# Minibinder mutants against the YcxB family protein from Thalassotalea

The target is a YcxB family protein from Thalassotalea, and the binder is a 64-residue minibinder.

Target sequence: MKFEHTFTLDKAHYQECFEQSDHLRQQGPKRYIKAVFLFALGFFISAANIEKLSGHLGYFFYVLGLVEILSVRFAKGWWVTRQMFSKAAGNEVALTIDQEGIHTKSDFVDNLLTWSDISASEVTDKGLILLLKVGGTSYLSRSVLSEQSYQFIVDKTTP

Starting binder, the first running best: LLAYILSGEADDEEEQFEEMEKTFKRYIYLKFIKPFEEQDEYNKYGPGYFPPPSDFEDFWAALQ

The two are predicted to dock like this:
């Protein structure tokens, strides 16, 4: 059984990837714990009033805390922008799904994920997250798959 | 940084500021710039690849 599809790596595709995969990152107020840690450190350094320390050390940690807040607040935009600056962005991708695995080919990408490289899949409302044995995840949108190819992938990645 | 400054090895304000600048540059590089340099390597794992999330240990190492 062999399935072939093509799609373009555009901004909308990367936005969907982030939105569907975001729950795998920290959620809720825990996303800000690094910033809270940095602000607390800056406060305790300033409050301790240590004679040998520059008065700017507390402020230094406050600035780092602010950078952490901004990185959380703008995470989607930053991630999508990084994808769009890569060599692969904007190119058409040929996707081949068969008994060996999922072959992804474009002018800048030629890789094969064998079924043994994939530990599991997670169904989302718009697509399929592929959990990789090497760590991390890959994403396939349901909009670029047929019902048959979607079900084939699910059947191959079900423990 | 903090352990180095508190040890007394950075005796004056200029030395402390220099260490803060080095730490800031390393922090910014590791957080924002290095991922740009690595993105084409990540694309070898397929479209939409998310690497494993960094942990607190990587965050703390950037501040050393």

Everything below, structures and outcomes alike, comes from computational prediction; no binding was measured in an assay.

## Mutant 1: L2->W, L6->F, I28->L

Together, L2->W, L6->F and I28->L were predicted to leave the hold of the binder on the target about as it was, versus the running best. The starting design stayed in place. L2 and L6 sit in the binder's first helix, where L2 packed against the target's L41 and L6 against its L53. W2 still reached L41, but F6 had no lasting contact with the target. In helix 2, I28 only grazed the target's V67, and L28 did the same. All three swaps kept the side chains hydrophobic, which may be why so little changed, though the mutant can't show what each did alone.

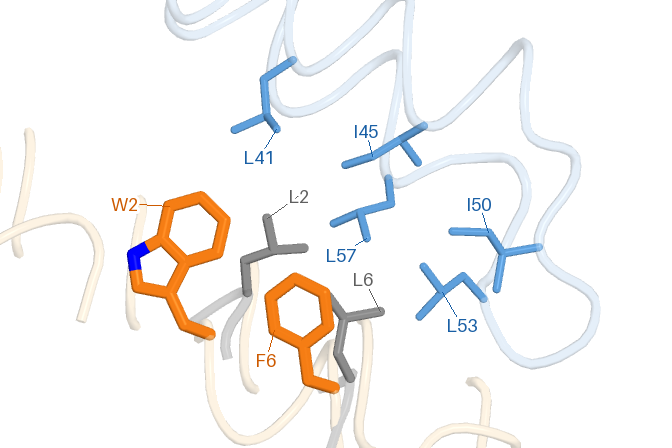
Close-up of L2->W and L6->F, with the old side chains in gray, the new ones in orange, and the target's L41, I45, I50, L53 and L57 in blue. The close-ups each come from a single predicted structure, whose polar contacts are dashed; a bond that most other predictions lack is treated as absent in the text.

## Mutant 2: E19->A

The E19->A mutation was predicted to spare affinity for the target, scarcely moving it from the running best, which was kept. E19 lies in the binder's helix 2 but had no steady contact with the target, and A19 had none either. The swap removed a negative charge and most of the side chain. With nothing at the interface depending on that side chain, a neutral result is what one would expect.

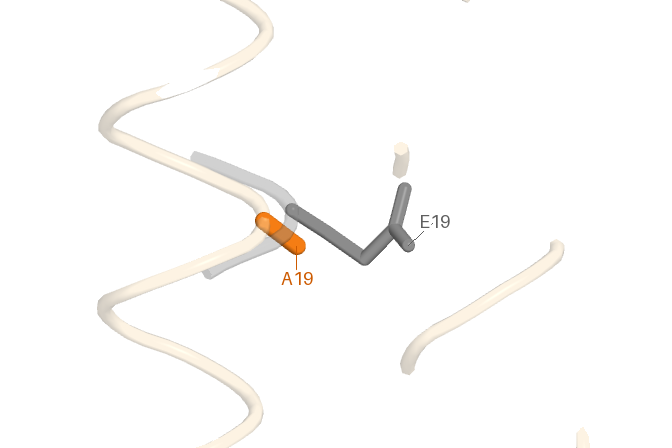
Close-up of E19->A, where no target residue is close enough to be drawn.

## Mutant 3: L63->T

Predicted outcome of L63->T: it destabilizes the complex with the target, a plain step down from the running best, so L63 stayed. This residue is near the end of the binder's helix 3, where the leucine lightly touched the target's L38 and L64. T63 touched neither. Nearby, the binder's F56 and W60 lost their packing on the target's F37, and F59 lost its packing on the target's K34. Threonine is smaller and more polar than leucine, so it was probably a poorer match for this greasy patch.

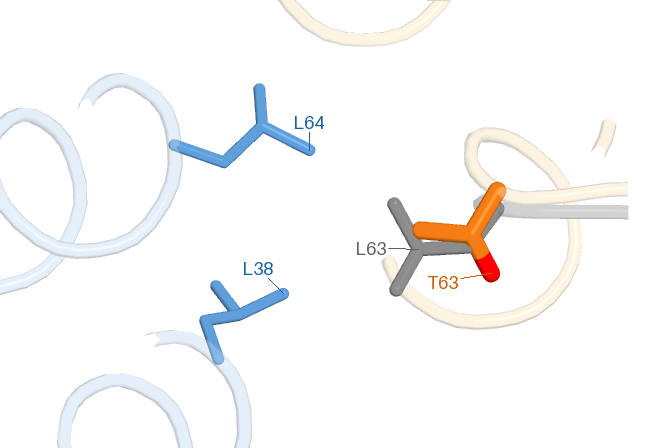
Close-up of L63->T, with the target's L38 and L64 drawn.

## Mutant 4: L63->M

With L63->M, the binder may well bind the target less avidly, going by the prediction, which was plainly worse than the running best. L63 was retained again. Unlike threonine, M63 did pack on the target's L64. Even so, the binder's F56 lost its packing on the target's F37, and the binder's K31 ended up near the target's K34, two positive charges side by side. Methionine is hydrophobic too, so greasiness alone may not be enough here; the side chain's shape may also matter.

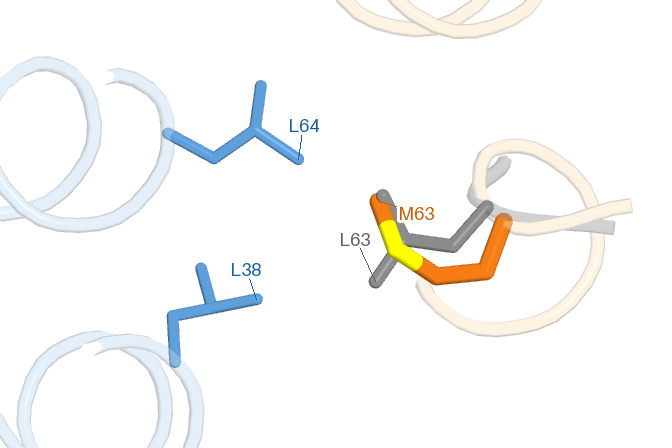
Close-up of L63->M, with the target's L38 and L64 drawn.

## Mutant 5: A10->Q

A10->Q was predicted to leave the hold of the binder on the target tighter, versus the running best. It became the new running best, and Q10 was carried forward. Position 10 is in the loop between the binder's first two helices. A10 had no steady contact with the target, whereas Q10 packed on the target's L53. Elsewhere, the binder's L1 and I5 picked up packing on the target's F61, and E13 gained an H-bond to the target's S54, while L6 gave up L53 and F56 gave up F37. The likely reason is reach: glutamine is long enough to cover a spot that alanine left open.

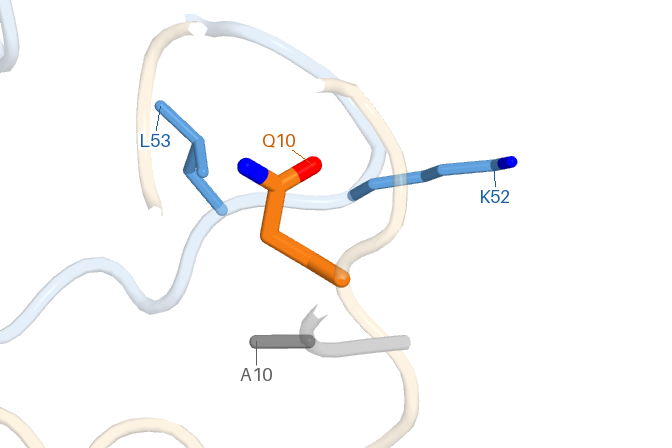
Close-up of A10->Q, with the target's K52 and L53 drawn.

## Mutant 6: L2->A, E13->Y, N43->D

The combined L2->A, E13->Y and N43->D mutations were predicted to compromise affinity for the target, a plain loss against the running best, and none was kept. In the running best, L2 packed on the target's F61; A2 had no steady contact. At the start of helix 2, E13 had H-bonded to the target's S54 and H56, but Y13 only packed on S54. Further along that helix, D43 kept N43's H-bond to the target's S86. The losses at positions 2 and 13 may both have counted, but this mutant can't separate them.

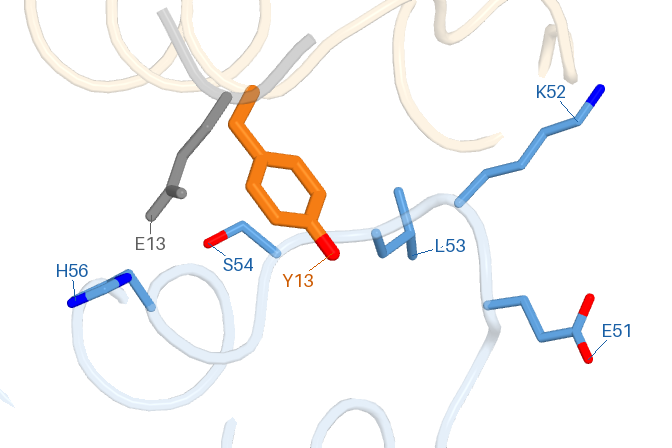
Close-up of E13->Y, with the target's E51, K52, L53, S54 and H56 drawn.

## Mutant 7: P35->E, G46->L, Y49->R

Predicted outcome of P35->E, G46->L and Y49->R: they leave the complex with the target about unchanged. The running best was not replaced. In helix 2, E35 kept P35's packing on the target's R82 and added a salt bridge to it, as opposite charges can. In the loop after that helix, L46 packed on the target's T104, and its backbone H-bonded to S138. R49 kept the H-bond to the target's G135 backbone but lost Y49's packing on L132, G136 and T137. The binder's E13 also lost its H-bonds to S54 and H56. Gains and losses may simply have offset each other.

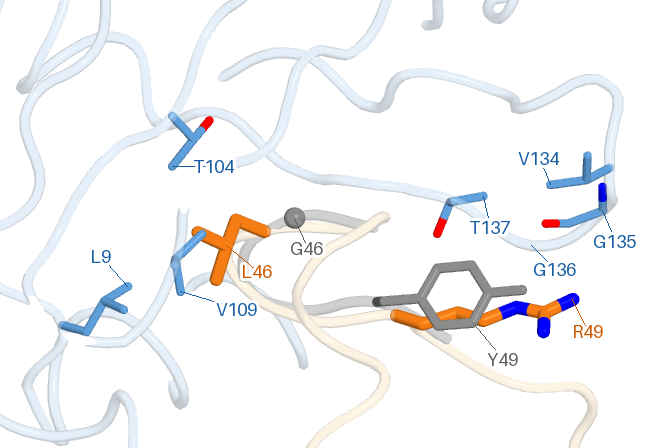
Close-up of Y49->R and G46->L, with the target's L9, T104, V109, V134, G135, G136 and T137 drawn.

## Mutant 8: Y45->L, F50->S, P53->D

With Y45->L, F50->S and P53->D, the binder may well bind the target more avidly, according to the prediction. This was the new running best, and all three mutations were carried forward alongside Q10. At the end of helix 2, Y45 had packed on the target's L132 and V134; L45 instead made a backbone H-bond to N111. In the following loop, F50 had packed on the target's F18, S21, R25 and W79. S50 lost that packing but kept the backbone pairing with T137. Position 53 had no steady contact before or after. On contacts alone this looks like a net loss, so they don't explain the gain, and no single mutation can claim it.

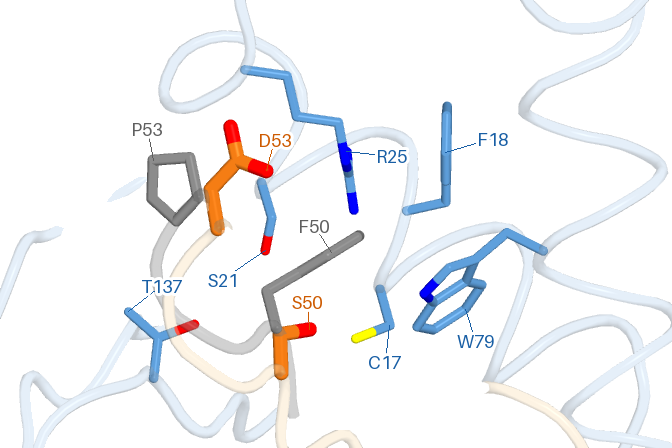
Close-up of F50->S and P53->D, with the target's C17, F18, S21, R25, W79 and T137 drawn.

## Mutant 9: Y27->G

Y27->G was predicted to leave the hold of the binder on the target looser, versus the running best, and by a clear margin. Y27 was retained. It sits mid-way along the binder's helix 2, where it packed on the target's L64, V67 and E68 and H-bonded to E68. G27 made no steady contact at all. Glycine has no side chain to fill the space or to meet the acid, which probably accounts for the drop.

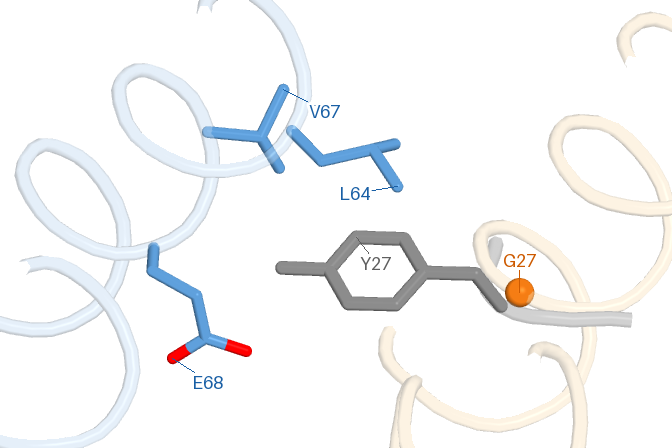
Close-up of Y27->G, with the target's L64, V67 and E68 drawn.

## Mutant 10: F17->I, Y27->F, D55->E

The F17->I, Y27->F and D55->E mutations, taken together, were predicted to spare affinity for the target, with little to separate them from the running best, which stood. In helix 2, F17 had packed on the target's H56, and I17 only brushed against it. F27 lost tyrosine's H-bond to E68 but still packed on the target's L64 and V67, and reached L38 as well. In helix 3, E55 kept D55's salt bridge with the target's K34. Much of the original chemistry survived, which may explain the even result.

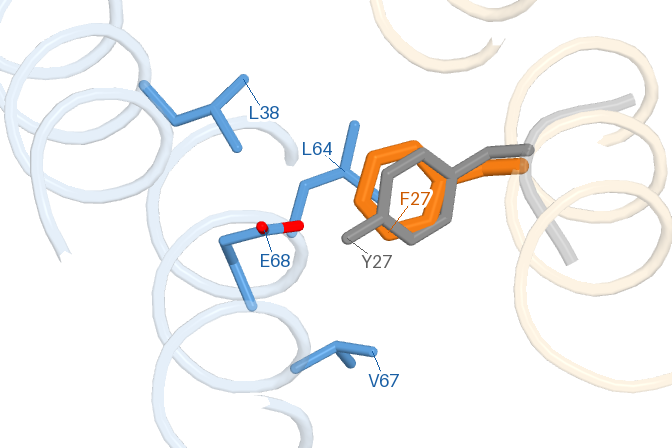
Close-up of Y27->F, with the target's L38, L64, V67 and E68 drawn.

## Mutant 11: F17->Y, F36->N, P52->F

Predicted outcome of F17->Y, F36->N and P52->F: they destabilize the complex with the target, and by a lot. None was carried forward. In the running best, F17 packed on the target's H56, F36 (also in helix 2) on W78, R82 and F85, and P52, in the loop before helix 3, on G135 and G136. The model gave no reliable placement for the mutant, so its new contacts can't be read. Swapping F36 for a smaller, polar asparagine is one plausible cause, but the three mutations came as a set.

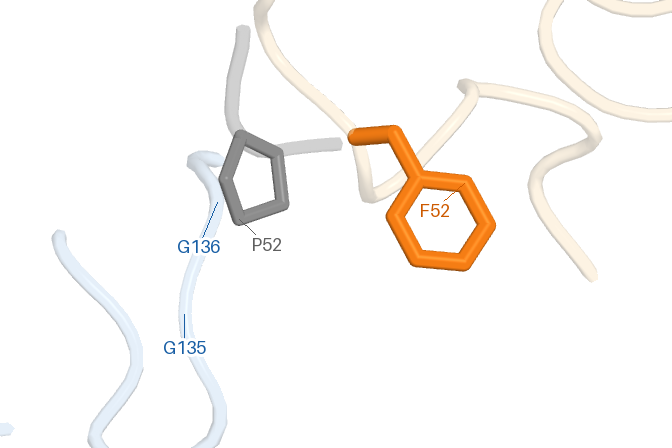
Close-up of P52->F, with the variant laid onto the earlier design's pose and the target's G135 and G136 drawn.

## Mutant 12: S50->D

With S50->D, the binder may well bind the target much as before, by the prediction, so S50 stayed in the running best. In the loop between helices 2 and 3, D50 kept the backbone pairing with the target's T137. It also added a salt bridge with the target's R25 and an H-bond to W79. That looks better on paper, yet no clear gain was predicted, and the contacts don't say why.

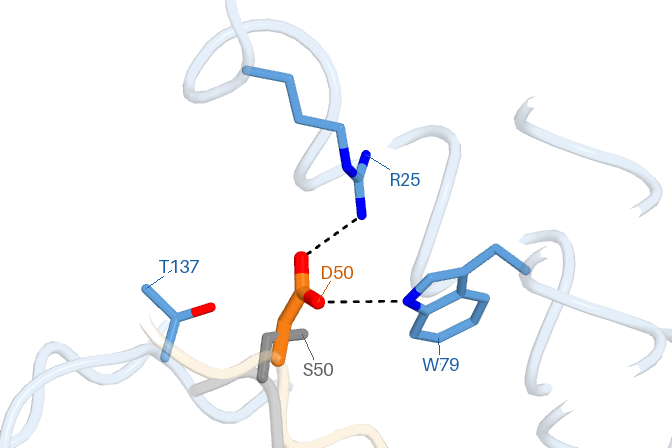
Close-up of S50->D, with the target's R25, W79 and T137 drawn.

## Mutant 13: Y27->R

Y27->R was predicted to leave the hold of the binder on the target about as it was, versus the running best. Y27 was kept. R27 lost the tyrosine's packing on the target's L64 and V67 but formed a salt bridge with E68. In exchange, the binder's K31 lost its own salt bridge with E68, and M20 lost its packing on H56. The positive charge facing E68 may have made up for the lost packing, something glycine at this position could not do.

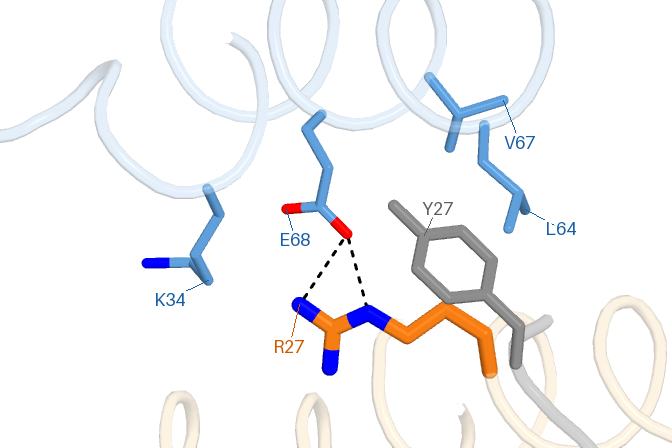
Close-up of Y27->R, with the target's K34, L64, V67 and E68 drawn.

## Mutant 14: L1->A

The L1->A mutation was predicted to compromise affinity for the target, plainly so, and the running best held on to L1. At the binder's very first residue, the leucine packed on the target's L57, F60 and F61. A1 had no steady contact. The binder's I5 also lost F61, Q10 lost L53, and E13 lost its H-bond to H56, although L6 gained packing on F61. Alanine is hydrophobic but short, so it was probably too small to cover this greasy surface.

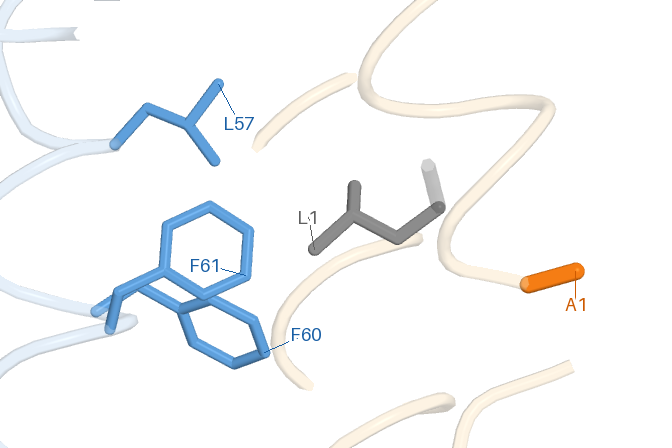
Close-up of L1->A, with the target's L57, F60 and F61 drawn.

## Mutant 15: D40->E

Predicted outcome of D40->E: it leaves the complex with the target about unchanged, so D40 remained. Toward the end of helix 2, both acids H-bonded to the backbone of the target's K87 and packed on that residue. E40 swapped D40's packing on F108 for packing on S86, while the neighboring Q39 lost its packing on R82 and S86. The two side chains carry the same charge and differ mainly in length, which fits the small effect.

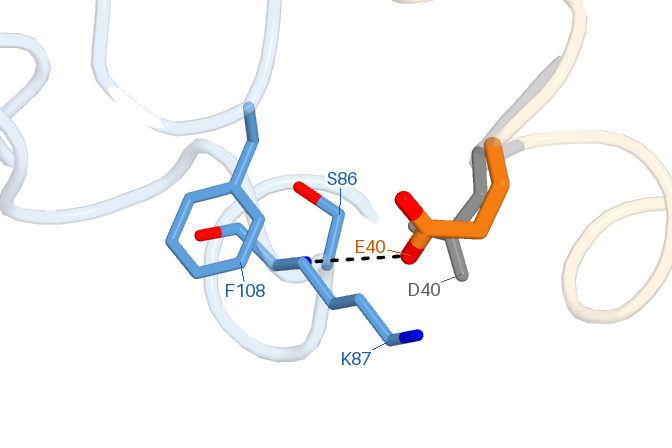
Close-up of D40->E, with the target's S86, K87 and F108 drawn.

## Mutant 16: L2->Q, Q39->N, G48->E

With L2->Q, Q39->N and G48->E, the binder may well bind the target much less avidly, in the model's view. All three were dropped. Q2 lost L2's packing on the target's F61. N39 kept only an H-bond to the backbone of the target's R82, where Q39 had H-bonded to R82 and Q83 and packed on R82 and S86. In the loop after helix 2, E48 actually gained an H-bond to H13 and packing on H13 and Y139. The binder's L1 and I5 lost packing too. A polar side chain at position 2 may have hurt the greasy end of the interface, but its share can't be isolated.

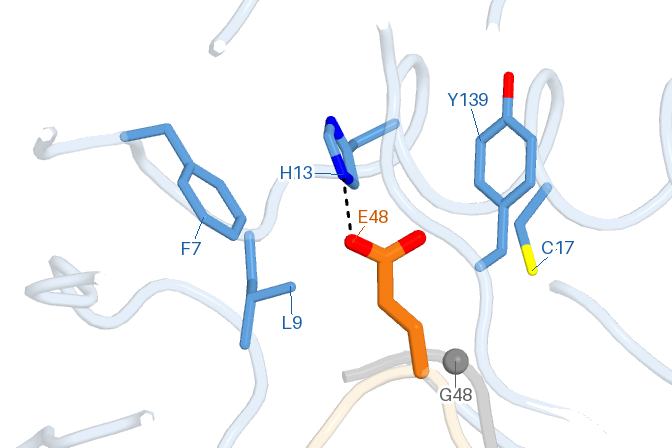
Close-up of G48->E, with the target's F7, L9, H13, C17 and Y139 drawn.

## Mutant 17: I5->N, D55->G, L63->S

I5->N, D55->G and L63->S were together predicted to leave the hold of the binder on the target far looser, versus the running best, which was unchanged. I5, in helix 1, had packed on the target's L57 and F61. D55, in helix 3, had formed a salt bridge with K34, and L63 had packed on L38. Their replacements made no steady contact. The binder's L1, L2 and Q10 also lost packing. Losing two greasy side chains and a charge pair at once plausibly adds up, with the shares unknown.

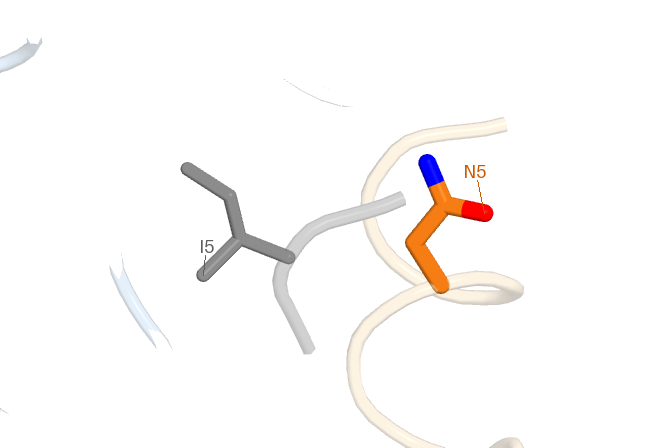
Close-up of I5->N, with the old binder laid onto the new pose and no target residue close enough to be drawn.

## Mutant 18: L63->E

The L63->E mutation was predicted to compromise affinity for the target severely, and L63 stayed in the running best. The leucine had packed on the target's L38; E63 had no steady contact. The binder's W60 moved onto L38 and F56 onto E68, but L1 and I5 lost the target's F61, and Q10 lost L53. A negative charge is a poor match for a hydrophobic patch, which is the likeliest reason.

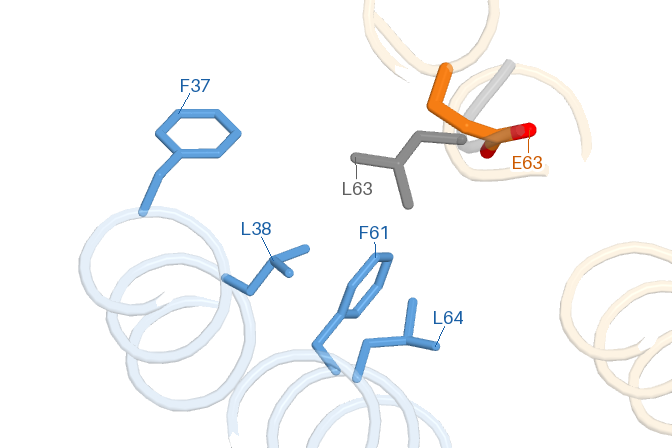
Close-up of L63->E, with the target's F37, L38, F61 and L64 drawn.

## Mutant 19: M20->K

Predicted outcome of M20->K: it destabilizes the complex with the target, a plain loss, and M20 was retained. In helix 2, M20 packed on the target's H56, L57 and F60. K20 still packed on L57 and F60 but lost H56, and the binder's E13 lost its contacts with S54 and H56. Putting a positive charge against a largely hydrophobic surface probably cost something.

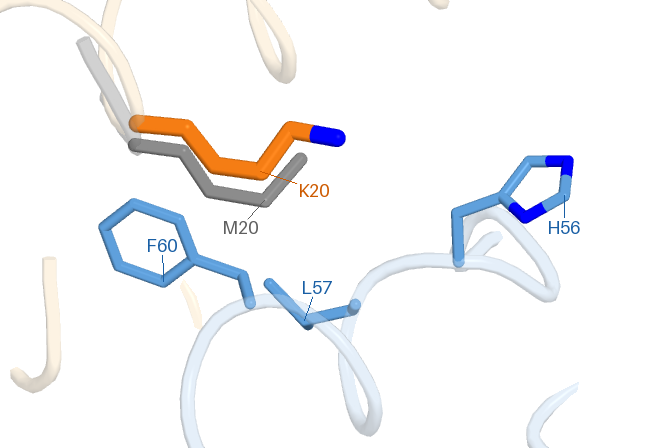
Close-up of M20->K, with the target's H56, L57 and F60 drawn.

## The overall best

The running best after mutant 8 was never displaced. It carries A10->Q, Y45->L, F50->S and P53->D, and it was predicted to bind far better than the starting design.

Final binder: LLAYILSGEQDDEEEQFEEMEKTFKRYIYLKFIKPFEEQDEYNKLGPGYSPPDSDFEDFWAALQ

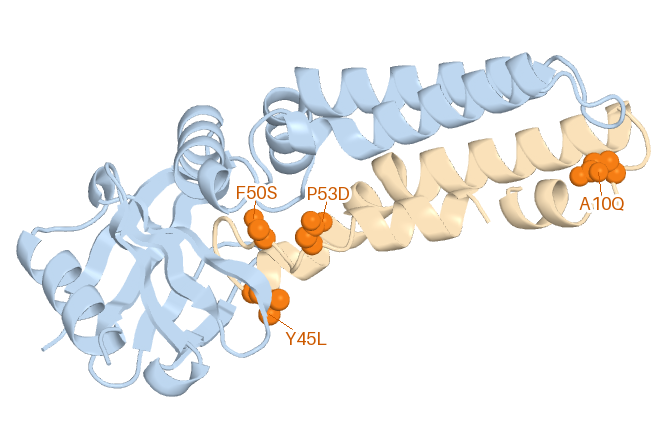
The whole final complex, with the target in pale blue, the binder in pale orange, and the side chains that differ from the start as orange spheres.

## What this target wants from a binder

The predictions favor a greasy side chain of good size at position 1, against the target's L57, F60 and F61, and an uncharged, hydrophobic one at position 20. Positions 2 and 5 seem to want the same, though their losses always came in combinations. Position 63 was the most consistent: leucine beat threonine, methionine and glutamate, and serine failed as part of a set. Avoid charge there above all.

Position 27 is more forgiving. It needs a side chain that can either pack near L64 and V67 or pair with E68; glycine does neither. At position 40, either acid serves. At position 55, an acid facing the target's K34 looks sensible, since glutamate was tolerated, while glycine appeared only in a heavily losing set.

At position 10, a longer polar side chain such as glutamine is favored over alanine. Serine at 50 is acceptable despite its lost packing, and aspartate there added contacts without a predicted gain. The benefit of L45, S50 and D53 belongs to the set until they are tested apart. The same caution applies to F36 and P52: keeping them is the safer bet, but their replacements were only tried together.